# Editing a minibinder against the phosphocarrier protein HPr

The binder covers a mostly helical surface of HPr from Lacrimispora, where alanine, valine and methionine side chains form a greasy patch with polar and charged edges.

Target sequence: MKTFDYTVKGQSGIHARPAVKLAMESQKYKSKIMIFLDGKIADASDVMAIMEMNIKFGDIIKVEMTGADEELAYKNLRNFLLNNLPN

Starting binder, 72 residues: SEEEEEKELIKFAIRLKRARKKVRKILKKSKNKKDLKKLEKYLRLIERIIEELIDDLEDEEIYEFVVELLKQ

Predicted structure:
């Protein structure tokens, strides 16, 4: 299991468009990828689940990856969030 | 790829429009109050996502048809 925290930088949070991008990226890996915020949990490959989290600017989400490719998922997903969802 | 993102956004938007229509139809015909609460919450989520997609996409010509579908 690999985990990291991410502070949401986009002024509109993780709204519909970035949620689709995150789900598409998360679906690339065999690992199960879960997002945690304030006691809520979402499968990161599920756009509807991500949207239900209602993730806002400044929120700190925990990302948890478990599976055969968890090391690759950790490296790539961390970079993806930092570079592809900043706004 | 940008083309893959476009295809996935369009597919997702169409699925949302269809889901909204189905849930609205069920809610109009349902007499079971316990099912109504869960479905109403799900409908509000769908409608919020649709509003955000319209805001995200309405200024881009390639999504013009999808935005019009979502507004129906």
């Amino acid at each position: 299991m690999k985990t990291f925290d991410y502070t949401v930088k986009g002024q509109s949070g993780i709204h519909a468009r970035p949620a689709v991008k995150l789900a598409m990226e998360s679906q690339k890996y065999k690992s199960k990828i879960m997002i945690f915020l304030d006691g809520k949990i979402a499968d990161a490959s599920d756009v509807m689940a991500i949207m239900e989290m209602n993730i806002k600017f400044g929120d700190i989400i925990k990302v948890e990856m478990t599976g055969a490719d968890e090391e690759l998922a950790y490296k790539n997903l961390r970079n993806f969030l930092l570079n592809n969802l900043p706004n | 790829s940008e083309e893959e993102e476009e295809k996935e956004l369009i597919k997702f938007a169409i699925r949302l429009k269809r889901a909204r229509k189905k849930v609205r139809k069920i809610l109009k015909k349902s007499k079971n109050k316990k099912d109504l609460k869960k479905l109403e919450k799900y409908l509000r989520l769908i409608e919020r996502i649709i509003e955000e997609l319209i805001d995200d996409l309405e200024d881009e010509e390639i999504y013009e048809f999808v935005v019009e579908l979502l507004k129906q």

The binder's first two helices lie over target Ala16, Val20, Val47, Met48 and Met51, while its acidic residues meet target His15 and Arg17. All structures and binding outcomes here are computed predictions, not measurements. Each trial edits the best design so far, called the parent.

## 1. Leu9Phe and Arg48Lys

Binder Leu9 rests on target Val20, and binder Arg48 hydrogen-bonds to target Asn54 and the Met51 backbone. How does editing both affect predicted binding?

Result: Greatly impaired, with no reliable pose. The ring may fit poorly, or lysine may not reproduce arginine's hydrogen bonds.

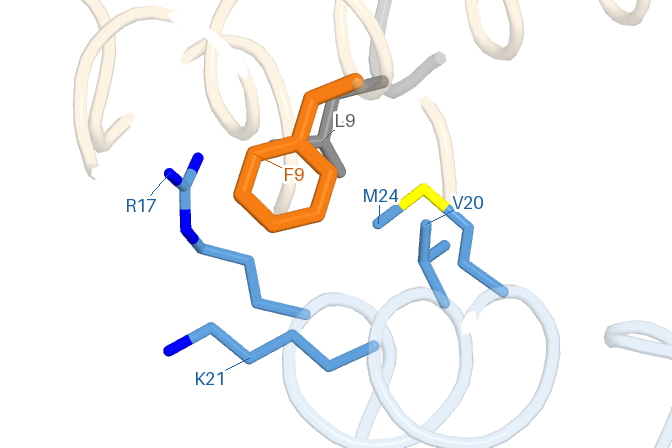
Leu9Phe near target Arg17, Val20, Lys21 and Met24, with the old side chain gray, the new one orange and target residues blue. In every panel, a dashed line is a polar contact in that particular model; some don't hold up in repeat predictions, and the text doesn't count them.

## 2. Leu53Phe

Binder Leu53 touches target Ala16. What is the computed verdict on phenylalanine here?

Result: Strongly detrimental. No convincing complex forms, suggesting that these particular surroundings do not accommodate the ring.

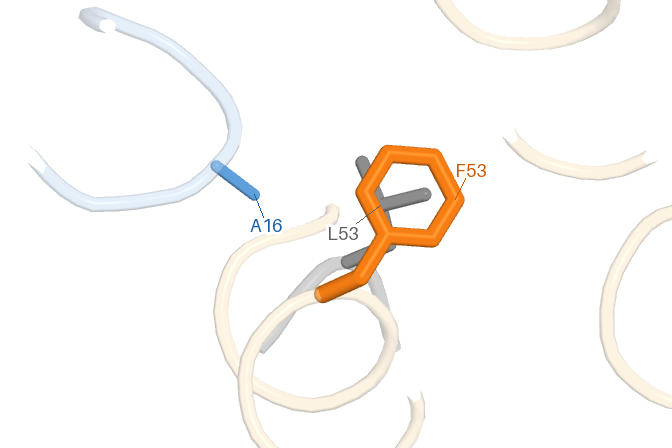
Leu53Phe beside target Ala16.

## 3. Phe12Val

Binder Phe12 spans target Val20, Val47 and Met48. Which way does predicted affinity move with valine?

Result: Sharply downward, and the binder's placement becomes uncertain. This parent may depend on the ring to cover the greasy patch.

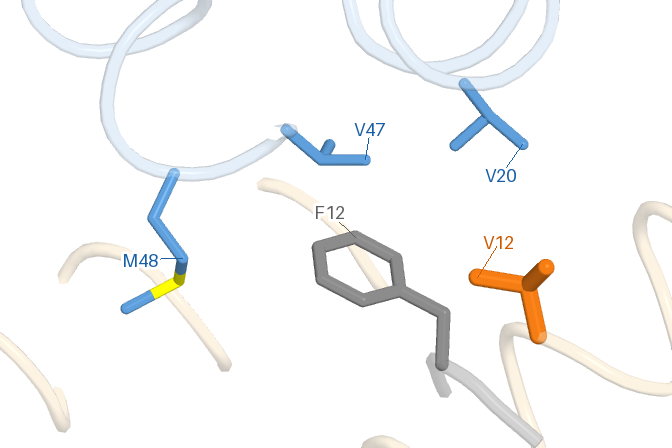
Phe12Val with target Val20, Val47 and Met48.

## 4. Tyr42Glu

Binder Tyr42 leans on target Met48. Is glutamate a predicted gain, a loss or neutral?

Result: Neutral, so the parent stays. Glu42 makes no lasting contact, which suggests the tyrosine's packing contributes little.

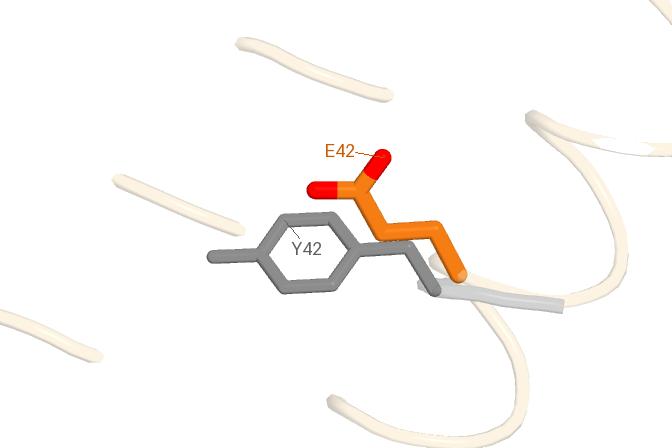
Tyr42Glu, with the old binder laid onto the new pose and no target residue near enough to draw.

## 5. Leu9Phe

Binder Leu9 contacts target Val20. How does modelled binding respond to phenylalanine alone?

Result: Impaired. Phe9 reaches target Arg17, Val20 and Lys21, and binder Glu6 replaces Glu60 in pairing with that arginine. However, binder Phe12 and Leu16 leave target Met48, so the ring may gain contacts at the expense of central packing.

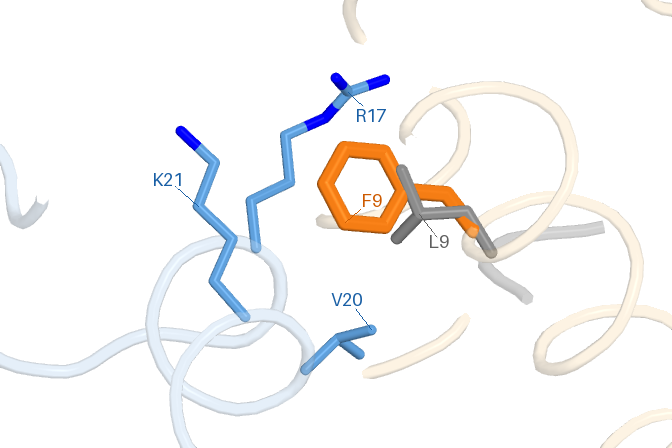
Leu9Phe with target Arg17, Val20 and Lys21.

## 6. Glu4Ala, Glu52Gln and Leu53Phe

In the binder, Glu4 grazes target Met24, Glu52 hydrogen-bonds to the target Ala16 backbone, and Leu53 meets that same alanine. What is the predicted verdict on this trio?

Result: Beneficial, and it becomes the parent. Ala4 still grazes target Met24, Gln52 has no steady partner, and Phe53 sits on target Ala16. Binder Phe12 shifts from target Val20 to Met51. Since Leu53Phe alone fares badly, its companions evidently matter; releasing the hydrogen bond may let the ring settle.

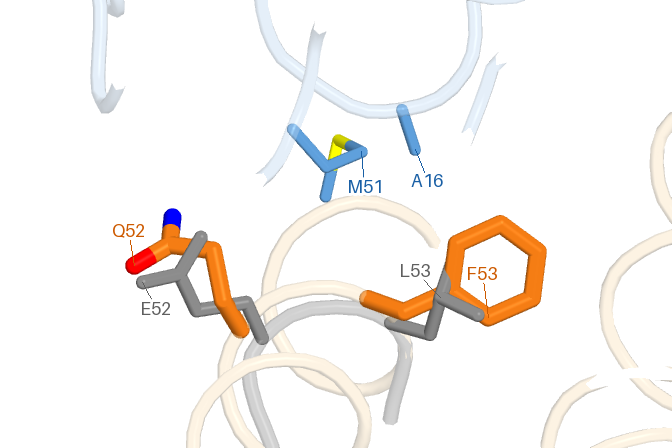
Glu52Gln and Leu53Phe near target Ala16 and Met51, with the old binder laid onto the new pose.

## 7. Phe12Val and Ile26Glu

Binder Phe12 now covers target Val47, Met48 and Met51, while binder Ile26 has no regular contact. Where do these edits take predicted affinity?

Result: It stays about level, and the parent is kept. Val12 retains only target Val47, and Glu26 engages nothing. Binder Phe53 may now make the ring at position 12 less necessary.

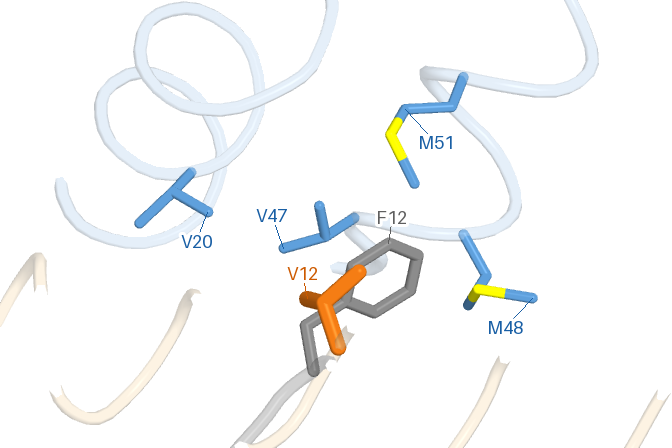
Phe12Val with target Val20, Val47, Met48 and Met51.

## 8. Leu9Met, Leu16Ala and Lys17Val

Binder Leu9 lies against target Arg17 and Val20, binder Leu16 meets target Met48, and binder Lys17 has no steady contact. Is this variant a computed gain, a loss or neutral?

Result: A gain, and all three edits carry forward. Met9 adds target Ala16, binder Ala16 only brushes target Met48, and Val17 stays unengaged. Binder Phe53 gains target Val20, though binder Arg15 loses a salt bridge to target Asp46. Flexible methionine may fit more closely, but no edit is isolated.

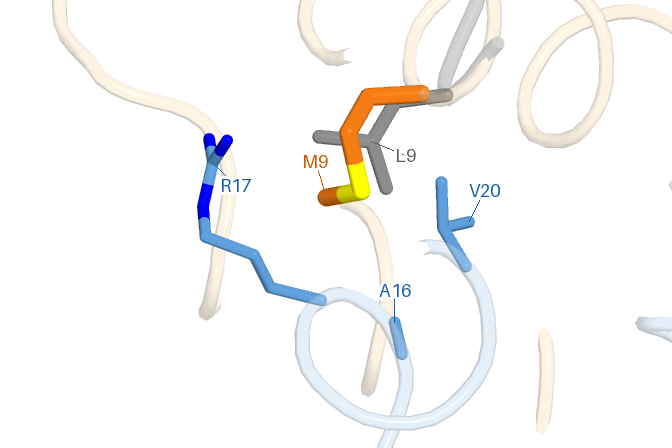
Leu9Met with target Ala16, Arg17 and Val20.

## 9. Phe53Pro and Leu57Ala

Binder Phe53 covers target Ala16, Val20 and Met51, and Leu57, in a binder loop, skims target Arg17. What happens to predicted binding?

Result: Severely impaired, with no dependable pose. Proline removes the ring and lacks a backbone hydrogen-bond donor, probably disturbing the second helix.

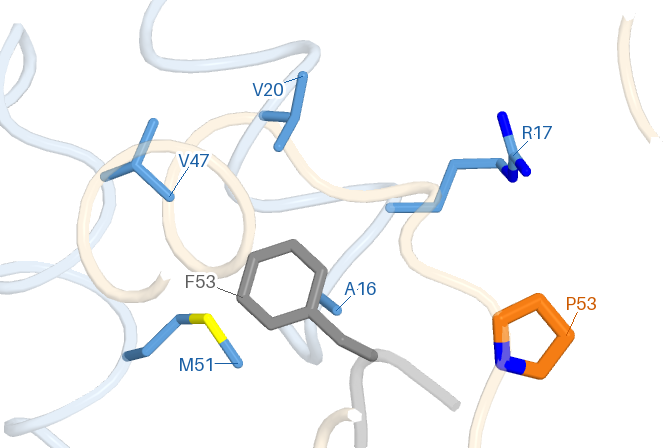
Phe53Pro, laid onto the parent's pose, near target Ala16, Val20 and Met51.

## 10. Ala4Asp, Glu5Asp and Arg48Met

Binder Ala4 grazes target Met24. Binder Glu5 lies along target Arg17, Lys21 and Met24, salt-bridging the arginine, and binder Arg48 hydrogen-bonds to target Asn54. What is the modelled verdict?

Result: Highly detrimental, leaving the pose unresolved. Asp5 may be too short for the salt bridge, and a methionine side chain cannot donate arginine's hydrogen bond.

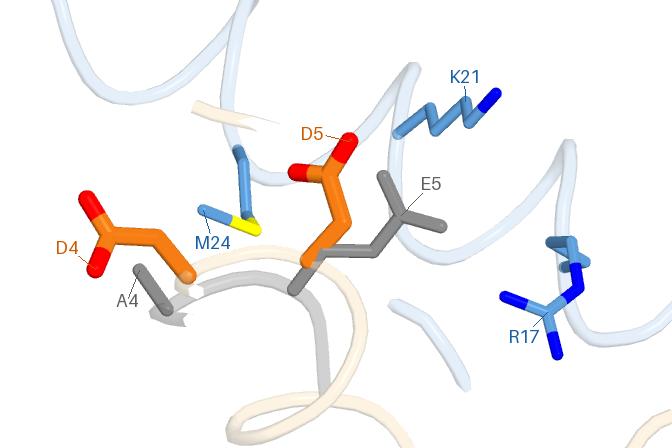
Glu5Asp and Ala4Asp near target Arg17, Lys21 and Met24.

## 11. Glu5Asp, Met9Glu and Phe53Thr

Binder Glu5 pairs with target Arg17. Binder Met9 and Phe53 share target Ala16 and Val20, and also touch Arg17 and Met51 respectively. Which way does computed affinity go?

Result: Steeply downward, without a trustworthy complex. Charged and small polar side chains probably cover the greasy patch poorly, though the shortened acid may contribute.

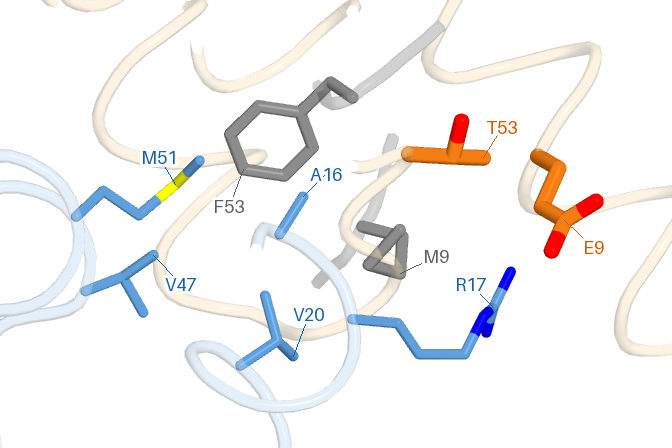
Phe53Thr and Met9Glu, laid onto the parent's pose, near target Ala16, Arg17, Val20 and Met51.

## 12. Phe12Val and Ala19Val

Binder Phe12 contacts target Val47 and Met48, while binder Ala19 has no stable partner there. Is the pair a predicted gain, a loss or neutral?

Result: A gain, giving a new parent. Val12 keeps both contacts, and Val19 makes none. Binder Glu8 gains target Val20, binder Ala16 settles on target Met48, and binder Tyr42 hydrogen-bonds to target Glu52. With binder Met9 and Phe53 covering the patch, valine may suffice, although Val19 could help indirectly.

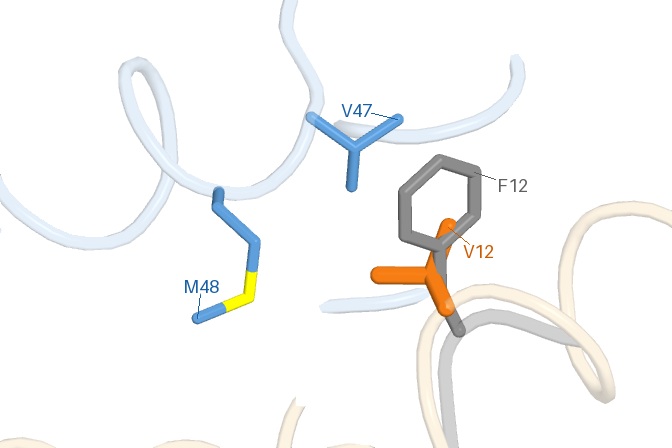
Phe12Val with target Val47 and Met48.

## 13. Ile49Phe and Phe53Met

Binder Ile49 sits on target Met48 and Met51, and binder Phe53 on target Ala16, Val20 and Met51. How does modelled binding fare?

Result: Badly impaired, and the pose shifts. Phe49 adds target Ala16, Val20 and Val47, while Met53 touches just Ala16 and Arg17. Binder Glu5 switches its salt bridge from target Arg17 to Lys21. The relocated ring may push the binder out of position despite touching more residues.

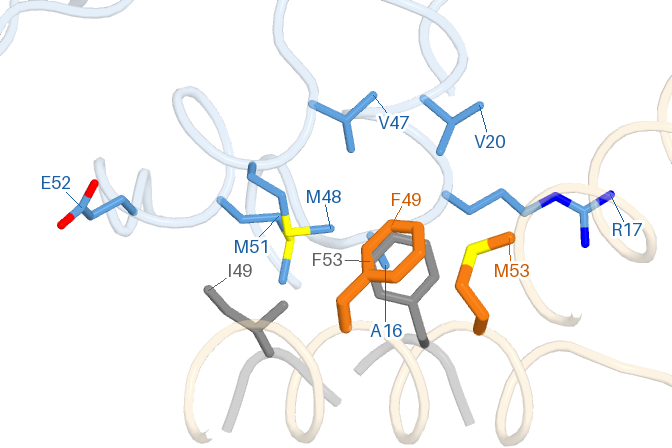
Ile49Phe and Phe53Met with target Ala16, Arg17, Val20, Val47, Met48 and Met51.

## 14. Leu45Thr

Binder Leu45 rests against target Glu52. What is the predicted verdict on threonine?

Result: Beneficial, and the edit is kept. Thr45 holds the same contact, while binder Arg48 gains hydrogen bonds to target Asn54 and the Met51 backbone. A smaller, polar neighbour probably suits this charged edge and gives the arginine room.

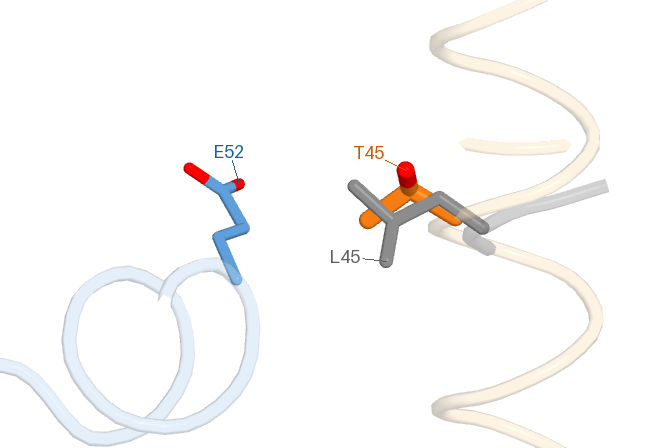
Leu45Thr beside target Glu52.

## 15. Met9Ile, Arg15Met and Asp56Glu

Binder Met9 touches target Ala16, Arg17 and Val20, and binder Arg15 has no steady contact. Binder Asp56 hydrogen-bonds to target His15 and the backbone of Ala16 and Arg17. Where does predicted affinity head?

Result: Far downward, with no credible pose. Glutamate's extra carbon may misplace the acid in this tight network, though branched Ile9 could also pack poorly.

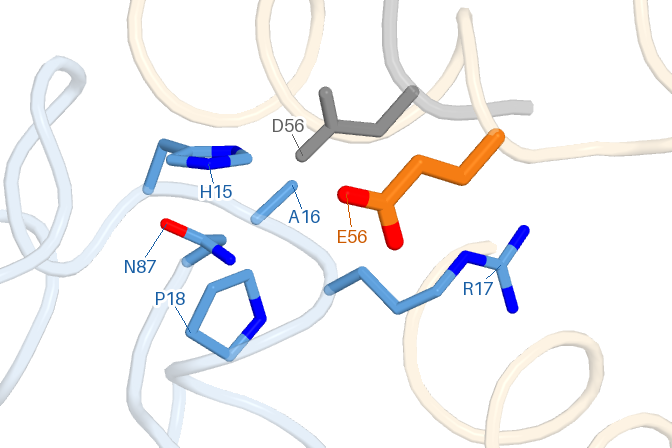
Asp56Glu, laid onto the parent's pose, near target His15, Ala16, Arg17 and Pro18.

## 16. Glu8Ser and Gln52Val

Binder Glu8 lies on target Val20 and Met24, and binder Gln52 on target His15 and Met51. Is the variant a computed gain, a loss or neutral?

Result: A large loss. The binder adopts a different pose in which neither new residue holds a contact. Both may be too short to reach the patch's rim.

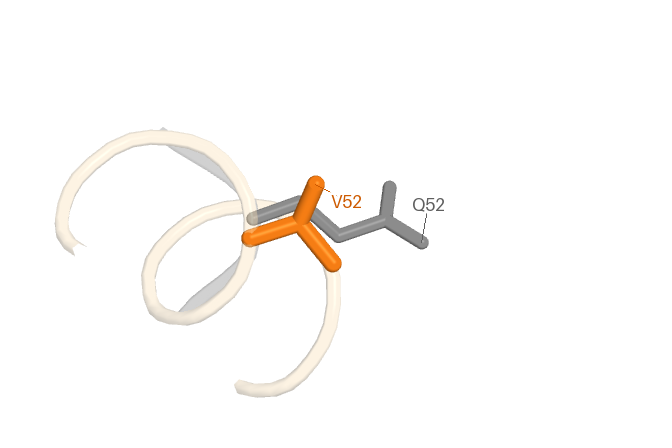
Gln52Val, with the old binder laid onto the new pose and no target residue within drawing range.

## 17. Ala4Pro and Val12Leu

Binder Ala4 brushes target Met24, and binder Val12 meets target Val47 and Met48. What is the effect on predicted binding?

Result: Impaired. Pro4 still brushes target Met24, but Leu12 keeps only Val47. Binder Glu8, Ala16 and Phe53 lose target Met24, Met48 and Val20 respectively. Leucine's shape or proline's effect on the helix may loosen the fit.

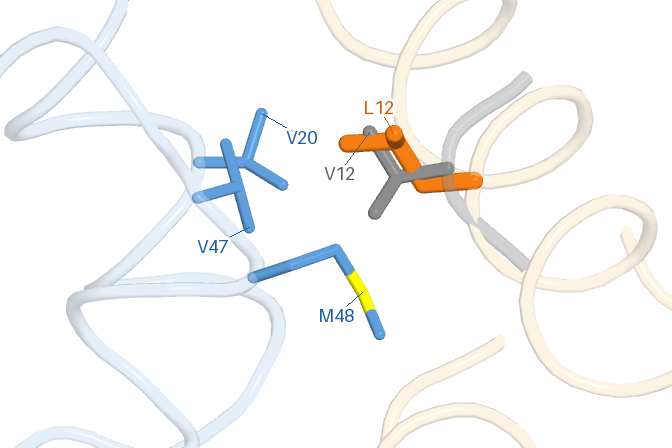
Val12Leu with target Val20, Val47 and Met48.

## The best design and what HPr favors

The best design comes from trial 14 and also carries the edits of trials 6, 8 and 12. It has a confidently modelled interface and is predicted to bind far better than the start.

Final binder: SEEAEEKEMIKVAIRAVRVRKKVRKILKKSKNKKDLKKLEKYLRTIERIIEQFIDDLEDEEIYEFVVELLKQ

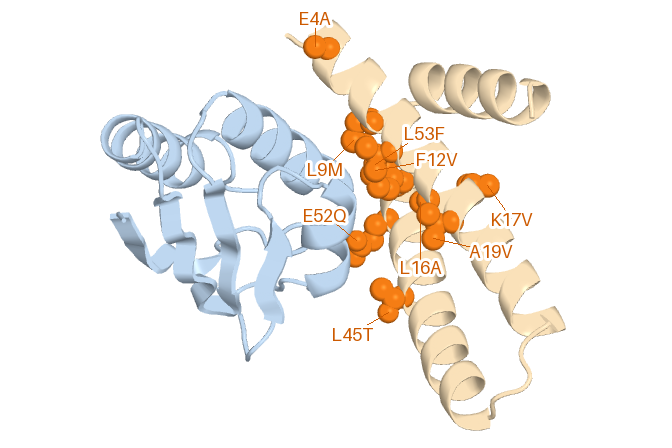
The whole final complex, with the target pale blue, the binder pale orange and side chains that differ from the start as orange spheres.

The predictions favor a fitted hydrophobic centre. Binder Met9 and Phe53 cover target Ala16 and Val20, while binder Val12, Ala16 and Ile49 surround target Met48. These choices depend on context: Phe53 and Val12 each fare poorly when added alone to the starting design.

Around that centre, they favor polar side chains of the right reach. Binder Asp56 bonds to target His15 and the adjoining backbone, and binder Glu5 and Glu61 pair with target Arg17. Binder Arg48 meets target Asn54, helped by a small Thr45, while the long binder residues Glu8 and Gln52 line the rim.

The predictions disfavor a ring at binder position 9. Combined edits also caution against a ring at 49, proline in the contact helices, polar replacements in the centre, shortened rim residues and changing the length of the acids at 5 and 56.